Designing a nanobody against a Methanothrix protein

The target is a pyridoxamine 5'-phosphate oxidase N-terminal domain-containing protein from an unclassified Methanothrix, and the sequence shown may be just one domain of it. The site lies toward the end of that sequence, across helical segments, a short loop and the strand that follows. The binder is a nanobody of 113 residues.

Target sequence: MTDDGKMYQFLNKEYISLETYKRSGKGVATPVWFVIDGDRIFIRSYANSGKVKRMRNNPNVRVAPSDALGRPHGLPIKGKAIRVDGDDEIHVSQLLYRKYGLMKMSFDLWGAIKQLDWAVFAIEI

Starting nanobody: DVQLQASGGGSVQAGGSLRLSCVASQNIFKDSVMGWYRQVPGSQRERVALIFGDFILYAGSVEGRFTISRDNAKNSIYLQMNNLKPEDSAVYYCRAQLFRSYWGQGTQVTVSS

This is the structural model for those sequences.
């Protein structure tokens, strides 16, 4: 797979499997929503989740297209997770709404009811 | 930059009314779940009301007495508090939640017997 072709496997996909790593080196893979903007993948996760803590400690990740159960549908590729904020967070919110519609709104409401903050990461592959 | 500015607190006797206002930066107002929270010293902040599009949720202790509303042209939410009770005394905070929570400065509400 060429560098120019890395993104094509994520086009028109609903989920990615995001593998993050514990301090021990053990990988944990979970399905997440994502959006693409230019040559970057963006994801969000609860700020207090294990995957966010792992990405803060070790930004190296692996991603593959997946189904909602986290079963990968492609070759995992390496990426680097970078926390984003400010205008990028707002832009990603708009992209998520465009892609996921009322489901995104429902999760936003649920998160607000449960007082859960989100963190947004760019995944650079 | 994100700004939330709350106003309208004060002192009132039991049975009285107050109206709280919160203006938010336009860039977060339209997409955020907006709400009011309150805190008594020594306790955690508790949710009073949320508004998101047409969805509104109240805490049971204020339902029927408080009304949350929004004015999109002014990027504002309001909390009309009627039939106030001493147990409503608290610092009230507005919240906008997009990816993270943005909080306004608190405004004190004091209800005397």
């Amino acid at each position: 797979m060429t560098d120019d072709g890395k993104m094509y496997q994520f086009l028109n996909k609903e989920y990615i499997s995001l593998e993050t790593y514990k301090r021990s080196g053990k990988g944990v893979a979970t399905p997440v929503w994502f959006v693409i903007d230019g040559d970057r993948i963006f994801i969000r996760s609860y700020a207090n989740s294990g995957k966010v803590k792992r990405m803060r400690n070790n930004p190296n990740v692996r991603v593959a297209p997946s189904d909602a159960l986290g079963r990968p549908h492609g070759l995992p590729i390496k990426g680097k997770a970078i926390r984003v904020d400010g205008d990028d967070e707002i832009h990603v919110s708009q992209l998520l709404y465009r892609k996921y519609g009322l489901m995104k709104m429902s999760f936003d409401l649920w998160g607000a009811i449960k007082q859960l903050d989100w963190a947004v990461f760019a995944i650079e592959i | 930059d994100v700004q939330l500015q709350a106003s309208g607190g004060g002192s009132v006797q039991a049975g009285g009314s107050l109206r709280l206002s919160c203006v938010a930066s336009q860039n977060i107002f339209k997409d955020s779940v907006m709400g009011w929270y309150r805190q008594v010293p020594g306790s955690q902040r508790e949710r009073v009301a949320l508004i998101f599009g047409d969805f509104i949720l109240y805490a049971g202790s204020v339902e029927g007495r408080f009304t949350i509303s929004r004015d999109n042209a002014k990027n504002s939410i309001y909390l009309q508090m009627n039939n106030l009770k001493p147990e409503d005394s608290a610092v009230y905070y507005c919240r906008a939640q997009l990816f993270r929570s943005y909080w306004g400065q608190g405004t004190q509400v004091t209800v005397s017997s």

All structures and all shifts in binding described here are computed, and no experiment has checked them. Residues are numbered sequentially along each chain, not by an antibody scheme. Every substitution is in the binder, in its framework or its three variable loops, CDR1 to CDR3. Each design is built from and compared with the working design, the best so far, which changes only where stated.

Design 1. What do Asp31Glu in CDR1, Leu57Phe in CDR2 and Ser101Thr in CDR3 do together? Prediction: binding is essentially unchanged. The longer Glu31 reaches target Gln94 more fully, but binder positions 57 and 50 both lose hold of target Ile113, and Thr101 lacks the serine's hydrogen bond to target Asp117. Gains and losses may cancel.

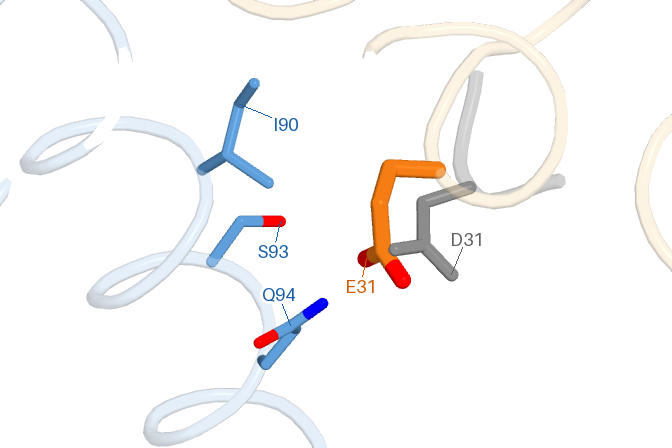
Asp31Glu beside target Ile90, Ser93 and Gln94, with the old side chain gray, the new one orange and target residues blue. These views use one predicted model apiece and draw its polar contacts as dashes; the text follows the consensus of the predictions, so the two can differ.

Design 2. How does the binder fare with Asn27Thr in CDR1, Leu50Arg in CDR2 and Tyr102Asn in CDR3? Prediction: it comes out far behind. Originally Asn27 rests against target Ile90, Leu50 lies against target Ile113, and Tyr102 grazes target Glu89. The variant cannot be placed reliably. A charged arginine may suit the nonpolar Ile113 poorly, but any of the three could be responsible.

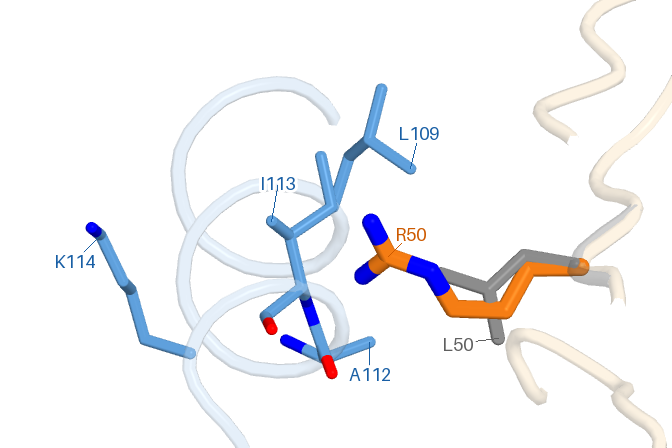
Leu50Arg, overlaid on the earlier design's pose, near target Leu109, Ala112, Ile113 and Lys114.

Design 3. What follows from Leu98Ala alone, in CDR3? Prediction: binding is reduced. Leu98 only brushes target Ile90, Ser93 and Trp118, yet with alanine the modelled binding mode becomes uncertain. Such light contacts do not readily explain the loss.

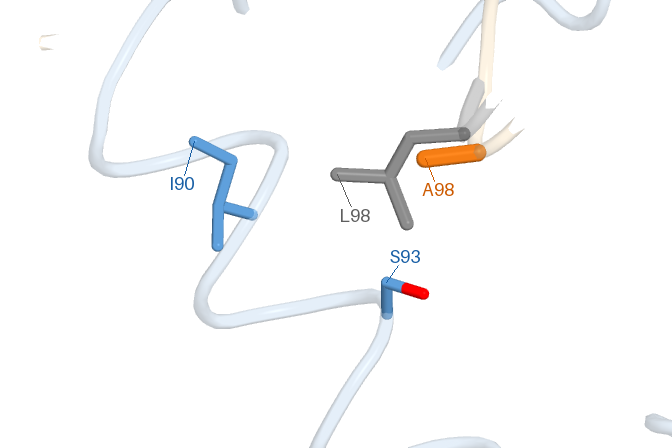
Leu98Ala beside target Ile90 and Ser93.

Design 4. What about Phe99Val, one step along CDR3? Prediction: binding is greatly improved, and this becomes the working design. Phe99 spreads across target Arg44, Glu89, Val92, Ser93, Leu96, Trp118 and Val120. Valine keeps only Glu89, Trp118 and Val120, along with the backbone-to-backbone hydrogen bond to Trp118, while binder Gln97 gains a hydrogen bond to target Asp117. Small and branched, valine favors an extended backbone and probably fits more easily beside the target's strand.

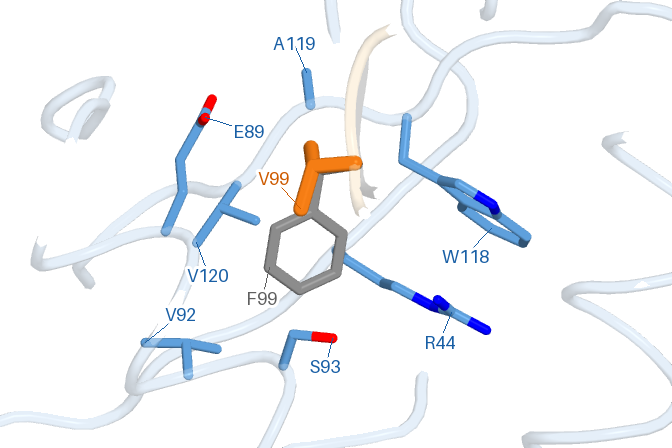
Phe99Val among target Arg44, Glu89, Val92, Ser93, Trp118, Ala119 and Val120.

Design 5. Where do Val33Ile in CDR1 and Phe52His in CDR2 lead? Prediction: this design falls well behind. Ile33 adds target Asp108 to the valine's contacts with Leu109 and Ala112. His52, however, keeps only target Met105, where phenylalanine also covers Asp108 and Leu109. A polar ring may be a poor cover for this largely greasy helix face, though the two effects are not separated.

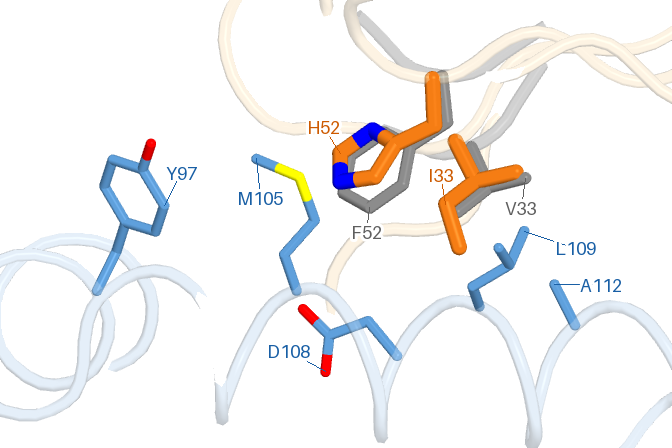
Val33Ile and Phe52His near target Tyr97, Met105, Asp108, Leu109 and Ala112.

Design 6. What happens with Phe52Gly and Gly53Ser, neighbors in CDR2? Prediction: binding is sharply reduced, and no dependable pose emerges. Glycine removes the ring that covers target Met105, Asp108 and Leu109, while the serine goes where there was no lasting contact. Lost nonpolar surface is a plausible cause, as is a change in loop shape.

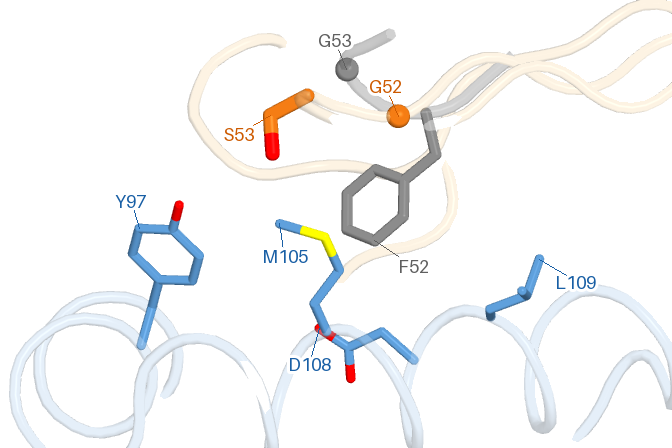
Phe52Gly and Gly53Ser near target Tyr97, Met105, Asp108 and Leu109.

Design 7. How does Leu98Ala behave when paired with Arg100Lys in CDR3? Prediction: the pair comes out ahead and joins Val99 in the working design. Leu98 lies against target Ile90 and Ser93, whereas Ala98 makes a backbone hydrogen bond to Ser93. Arg100 forms a salt bridge with target Glu89 but sits near the like-charged target Arg83; Lys100 pairs with target Asp85 instead, perhaps easing repulsion. Binder Val99 also gains target Ala119. Since Leu98Ala fell behind in design 3, its effect may depend on its neighbors, or the lysine may outweigh it.

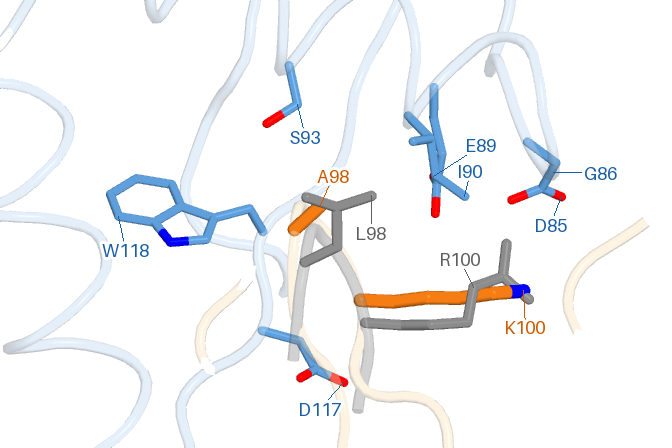
Arg100Lys and Leu98Ala near target Asp85, Glu89, Ile90, Ser93 and Trp118.

Design 8. What comes of Asp31Trp in CDR1, Phe55Tyr in CDR2 and Tyr102Glu in CDR3? Prediction: binding drops by a wide margin. Asp31 touches target Tyr97; tryptophan extends this to Ile90, Ser93 and Gln94, with a backbone hydrogen bond to Lys104. Tyr55 lets go of target Leu109, Glu102 makes no stable contact, and binder Arg47 and Arg95 lose their hydrogen bonds to the target backbone. The bulky tryptophan may shift the whole binder, though it is not tested alone.

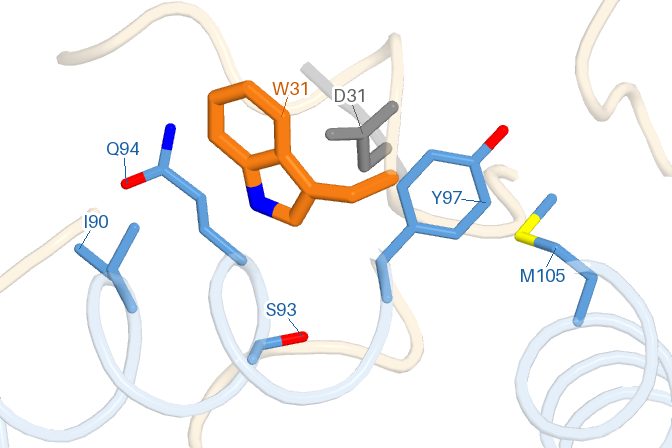
Asp31Trp among target Ile90, Ser93, Gln94, Tyr97 and Met105.

Design 9. What does Asp31Phe do by itself in CDR1? Prediction: it lands far behind. The ring keeps target Tyr97 and adds Gln94, while binder Arg95 slips off target Gln115. These modest changes hardly explain the drop. Taken with designs 1 and 8, they suggest that position 31 prefers an acidic side chain to a large aromatic one.

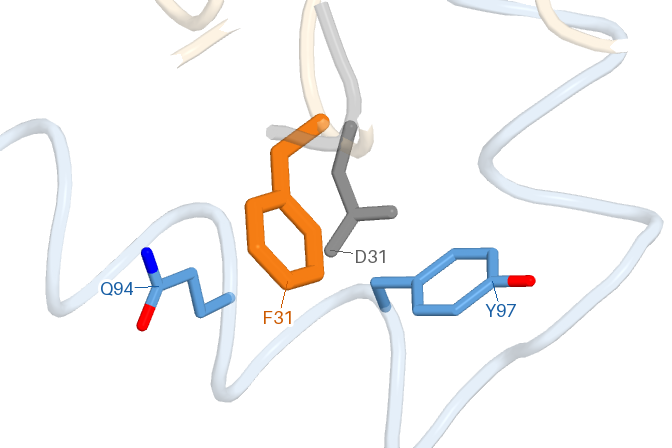
Asp31Phe beside target Gln94 and Tyr97.

Design 10. What is the effect of Val33Leu, Phe52Met and Val99Ile, one in each CDR? Prediction: binding is much reduced. Leu33 trades target Asp108 for Leu109, which Met52 gives up. Ile99 reaches further, to target Arg44 and Ser93, but loses the backbone pairing with Trp118. Binder Arg47 and Arg95 also lose their hydrogen bonds. All three substitutions stay hydrophobic, so shape seems to matter as well.

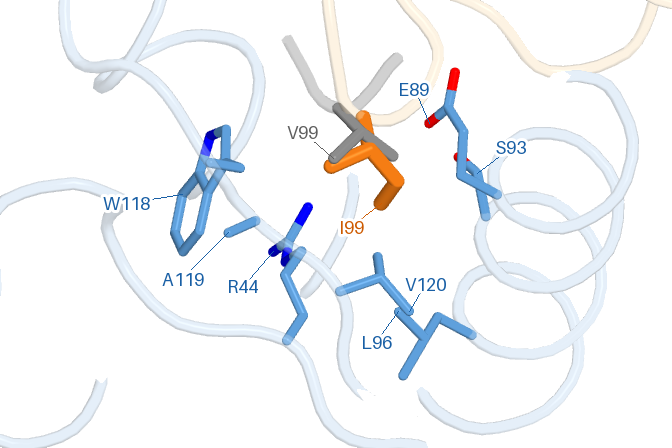
Val99Ile among target Arg44, Glu89, Ser93, Leu96, Trp118, Ala119 and Val120.

Design 11. What results from Arg95Ile, at the base of CDR3? Prediction: the design trails by a long way. Arg95 hydrogen-bonds to the backbone of target Ala112 and lies along Gln115. Isoleucine cannot donate that side-chain bond and scarcely reaches Gln115, and binder Arg47 loses its bond to target Ile113. Although binder Tyr37 takes over at Ala112, a long polar side chain appears better suited to this spot by the helix's end.

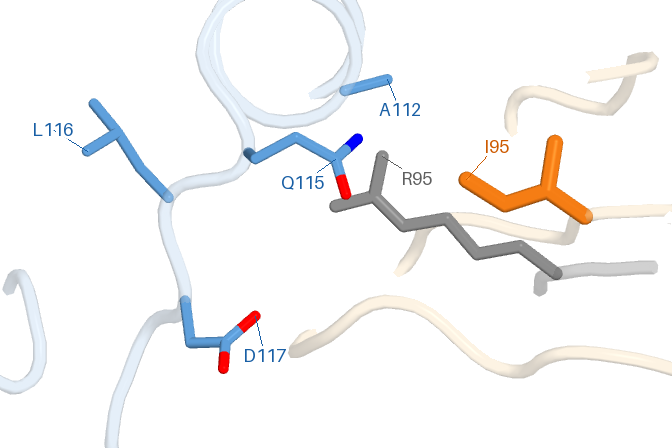
Arg95Ile near target Ala112, Gln115, Leu116 and Asp117.

Design 12. And Tyr102Ile, at the other end of CDR3? Prediction: binding is reduced. Tyrosine skims target Gly86, Glu89 and Ile90, whereas isoleucine makes no lasting contact, and binder Val99 loses target Ala119. The tyrosine may help position the loop from the edge of the interface.

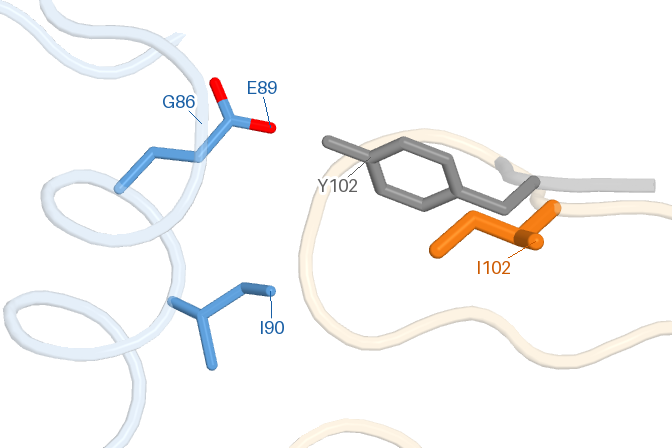
Tyr102Ile near target Gly86, Glu89 and Ile90.

Design 13. How do Met34Gln in CDR1 and Phe52Trp in CDR2 compare with the working design? Prediction: they come out far behind. Position 34 has no regular target contact either way. Trp52, despite its size, retains only target Met105, losing Asp108 and Leu109, and the hydrogen bonds from binder Arg47 and Arg95 disappear. The larger ring may fit badly, or glutamine may disturb the nanobody's core, where position 34 usually points.

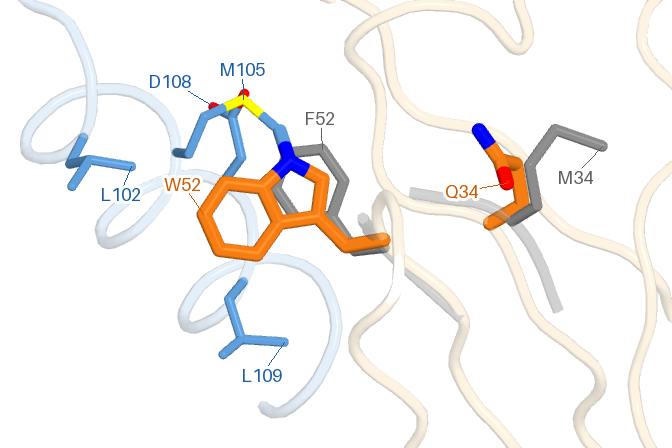
Phe52Trp and Met34Gln, with target Leu102, Met105, Asp108 and Leu109.

Design 14. What do Phe52Tyr in CDR2 and Val99Ile and Ser101Gly in CDR3 bring? Prediction: a large loss of binding. Tyr52 keeps the phenylalanine's contacts and adds a hydrogen bond to target Asp108. Ile99 retains the pairing with target Trp118 this time, trading Ala119 for Ser93. Gly101 keeps only its backbone bond to target Asp117, and binder Gln97 loses its bond to that residue. Glycine may loosen the loop, or isoleucine may crowd it.

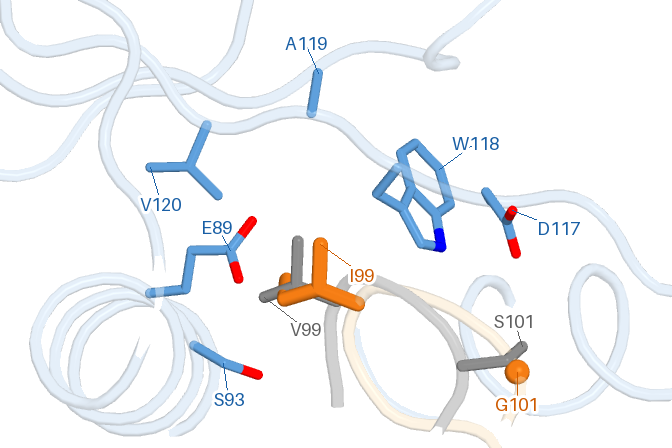
Val99Ile and Ser101Gly near target Glu89, Ser93, Asp117, Trp118, Ala119 and Val120.

Design 15. What about Phe52Leu and Gly53Phe in CDR2, with Ser101Ala in CDR3? Prediction: binding is improved, and all three enter the working design. Leu52 keeps target Met105 and Leu109 and swaps Asp108 for Tyr97. Phe53 settles against Tyr97 and Met105, where glycine only grazed Met105, so the pair may cover this hydrophobic patch more fully. Ala101 keeps only the backbone bond to target Asp117. Binder Arg47 and Arg95 lose their hydrogen bonds here too, so those bonds are not indispensable. Framework Tyr37 now bonds to the backbone of target Ala112, and framework Arg45 makes a backbone bond to target Gln115.

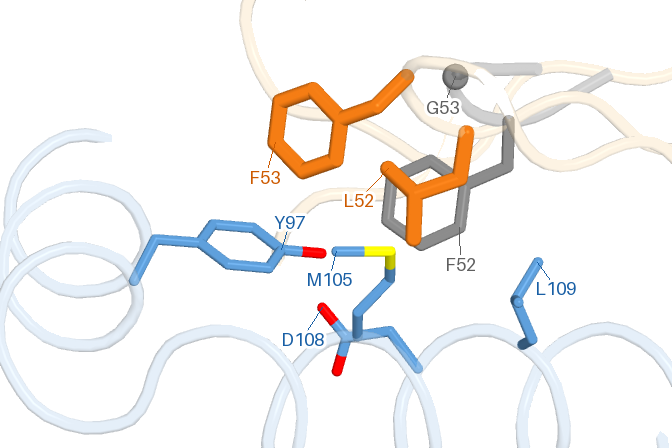
Phe52Leu and Gly53Phe near target Tyr97, Met105, Asp108 and Leu109.

Design 16. Where do Asn27Leu, Phe53Leu and Val99Ser, one in each CDR, leave the binder? Prediction: behind the working design. Leu27 replaces a hydrogen bond to target Asp87 with packing against Asp87 and Ile90 and a backbone bond to Gln94. Leu53 keeps target Met105 but loses Tyr97. Ser99 hydrogen-bonds to target Glu89 and still pairs with Trp118, yet gives up Ala119 and Val120. The new polar contacts may not repay the nonpolar ones lost.

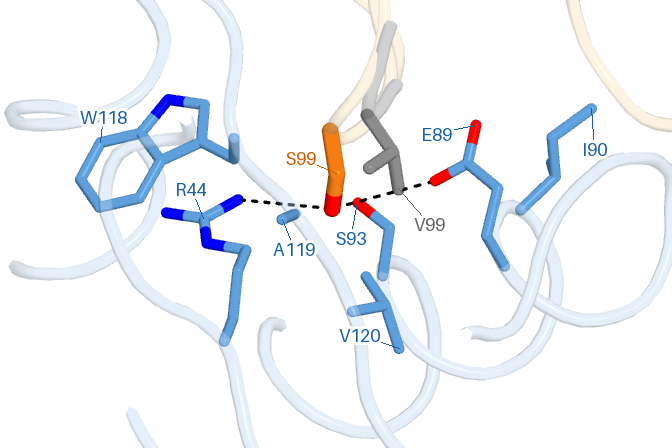
Val99Ser among target Arg44, Glu89, Ile90, Ser93, Trp118, Ala119 and Val120.

Design 17. How do Ile28Met in CDR1 and Leu50His in CDR2 turn out? Prediction: binding is strongly reduced. Met28 touches target Ile90 just as isoleucine does. His50 adds target Ile113 to the leucine's contact with Ala112, while binder Arg45 loses its bond to target Gln115. As with arginine in design 2, a polar side chain may be unwelcome on this nonpolar surface, though neither is tested alone.

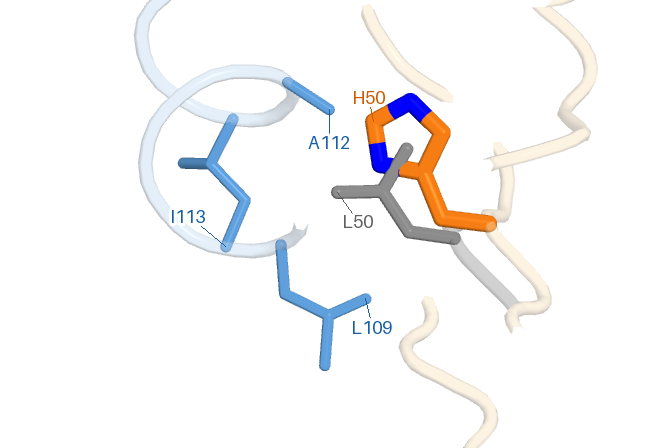
Leu50His near target Leu109, Ala112 and Ile113.

The best design overall is design 15, which carries Phe52Leu, Gly53Phe, Leu98Ala, Phe99Val, Arg100Lys and Ser101Ala. It comes out far ahead of the starting nanobody in the prediction, and its interface is modelled with confidence.

Final nanobody: DVQLQASGGGSVQAGGSLRLSCVASQNIFKDSVMGWYRQVPGSQRERVALILFDFILYAGSVEGRFTISRDNAKNSIYLQMNNLKPEDSAVYYCRAQAVKAYWGQGTQVTVSS

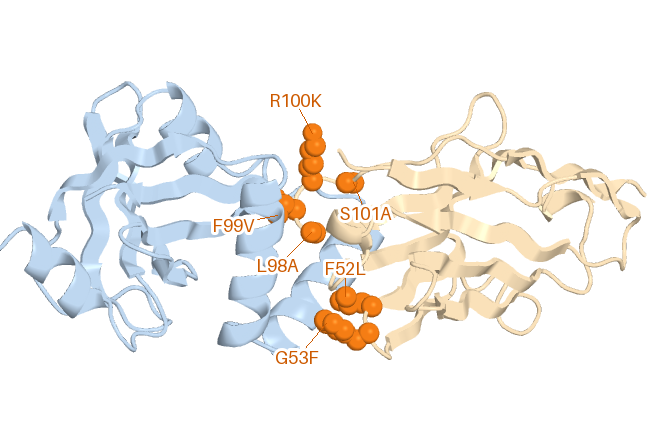
The whole final complex, target pale blue and binder pale orange, with the side chains that differ from the start as orange spheres.

So what does this target want? Along its strand, the predictions favor a compact CDR3: valine at binder position 99, paired backbone to backbone with target Trp118 and nestled against Ala119 and Val120, with Ala98 and Ala101 making backbone bonds to target Ser93 and Asp117. Valine is the only gain traced to a single substitution. Lysine at 100 belongs to the favored combination, although its salt bridge is not seen in the final model.

On the helices, the predictions favor hydrophobic side chains of the right shape: binder Leu52 and Phe53 together over target Tyr97, Met105 and Leu109, Val33 and Leu50 at target Ala112, and Leu57 at target Ile113. They also favor keeping the binder's Asp31, Arg95 and Tyr102.

The clearest things to avoid are phenylalanine at 31 or 99 and isoleucine at 95 or 102. On weaker evidence from combined substitutions, the predictions also disfavor polar residues at 50, isoleucine or serine at 99, and histidine, glycine, methionine, tryptophan or tyrosine at 52. Throughout, they appear to reward a good fit more than extra contact.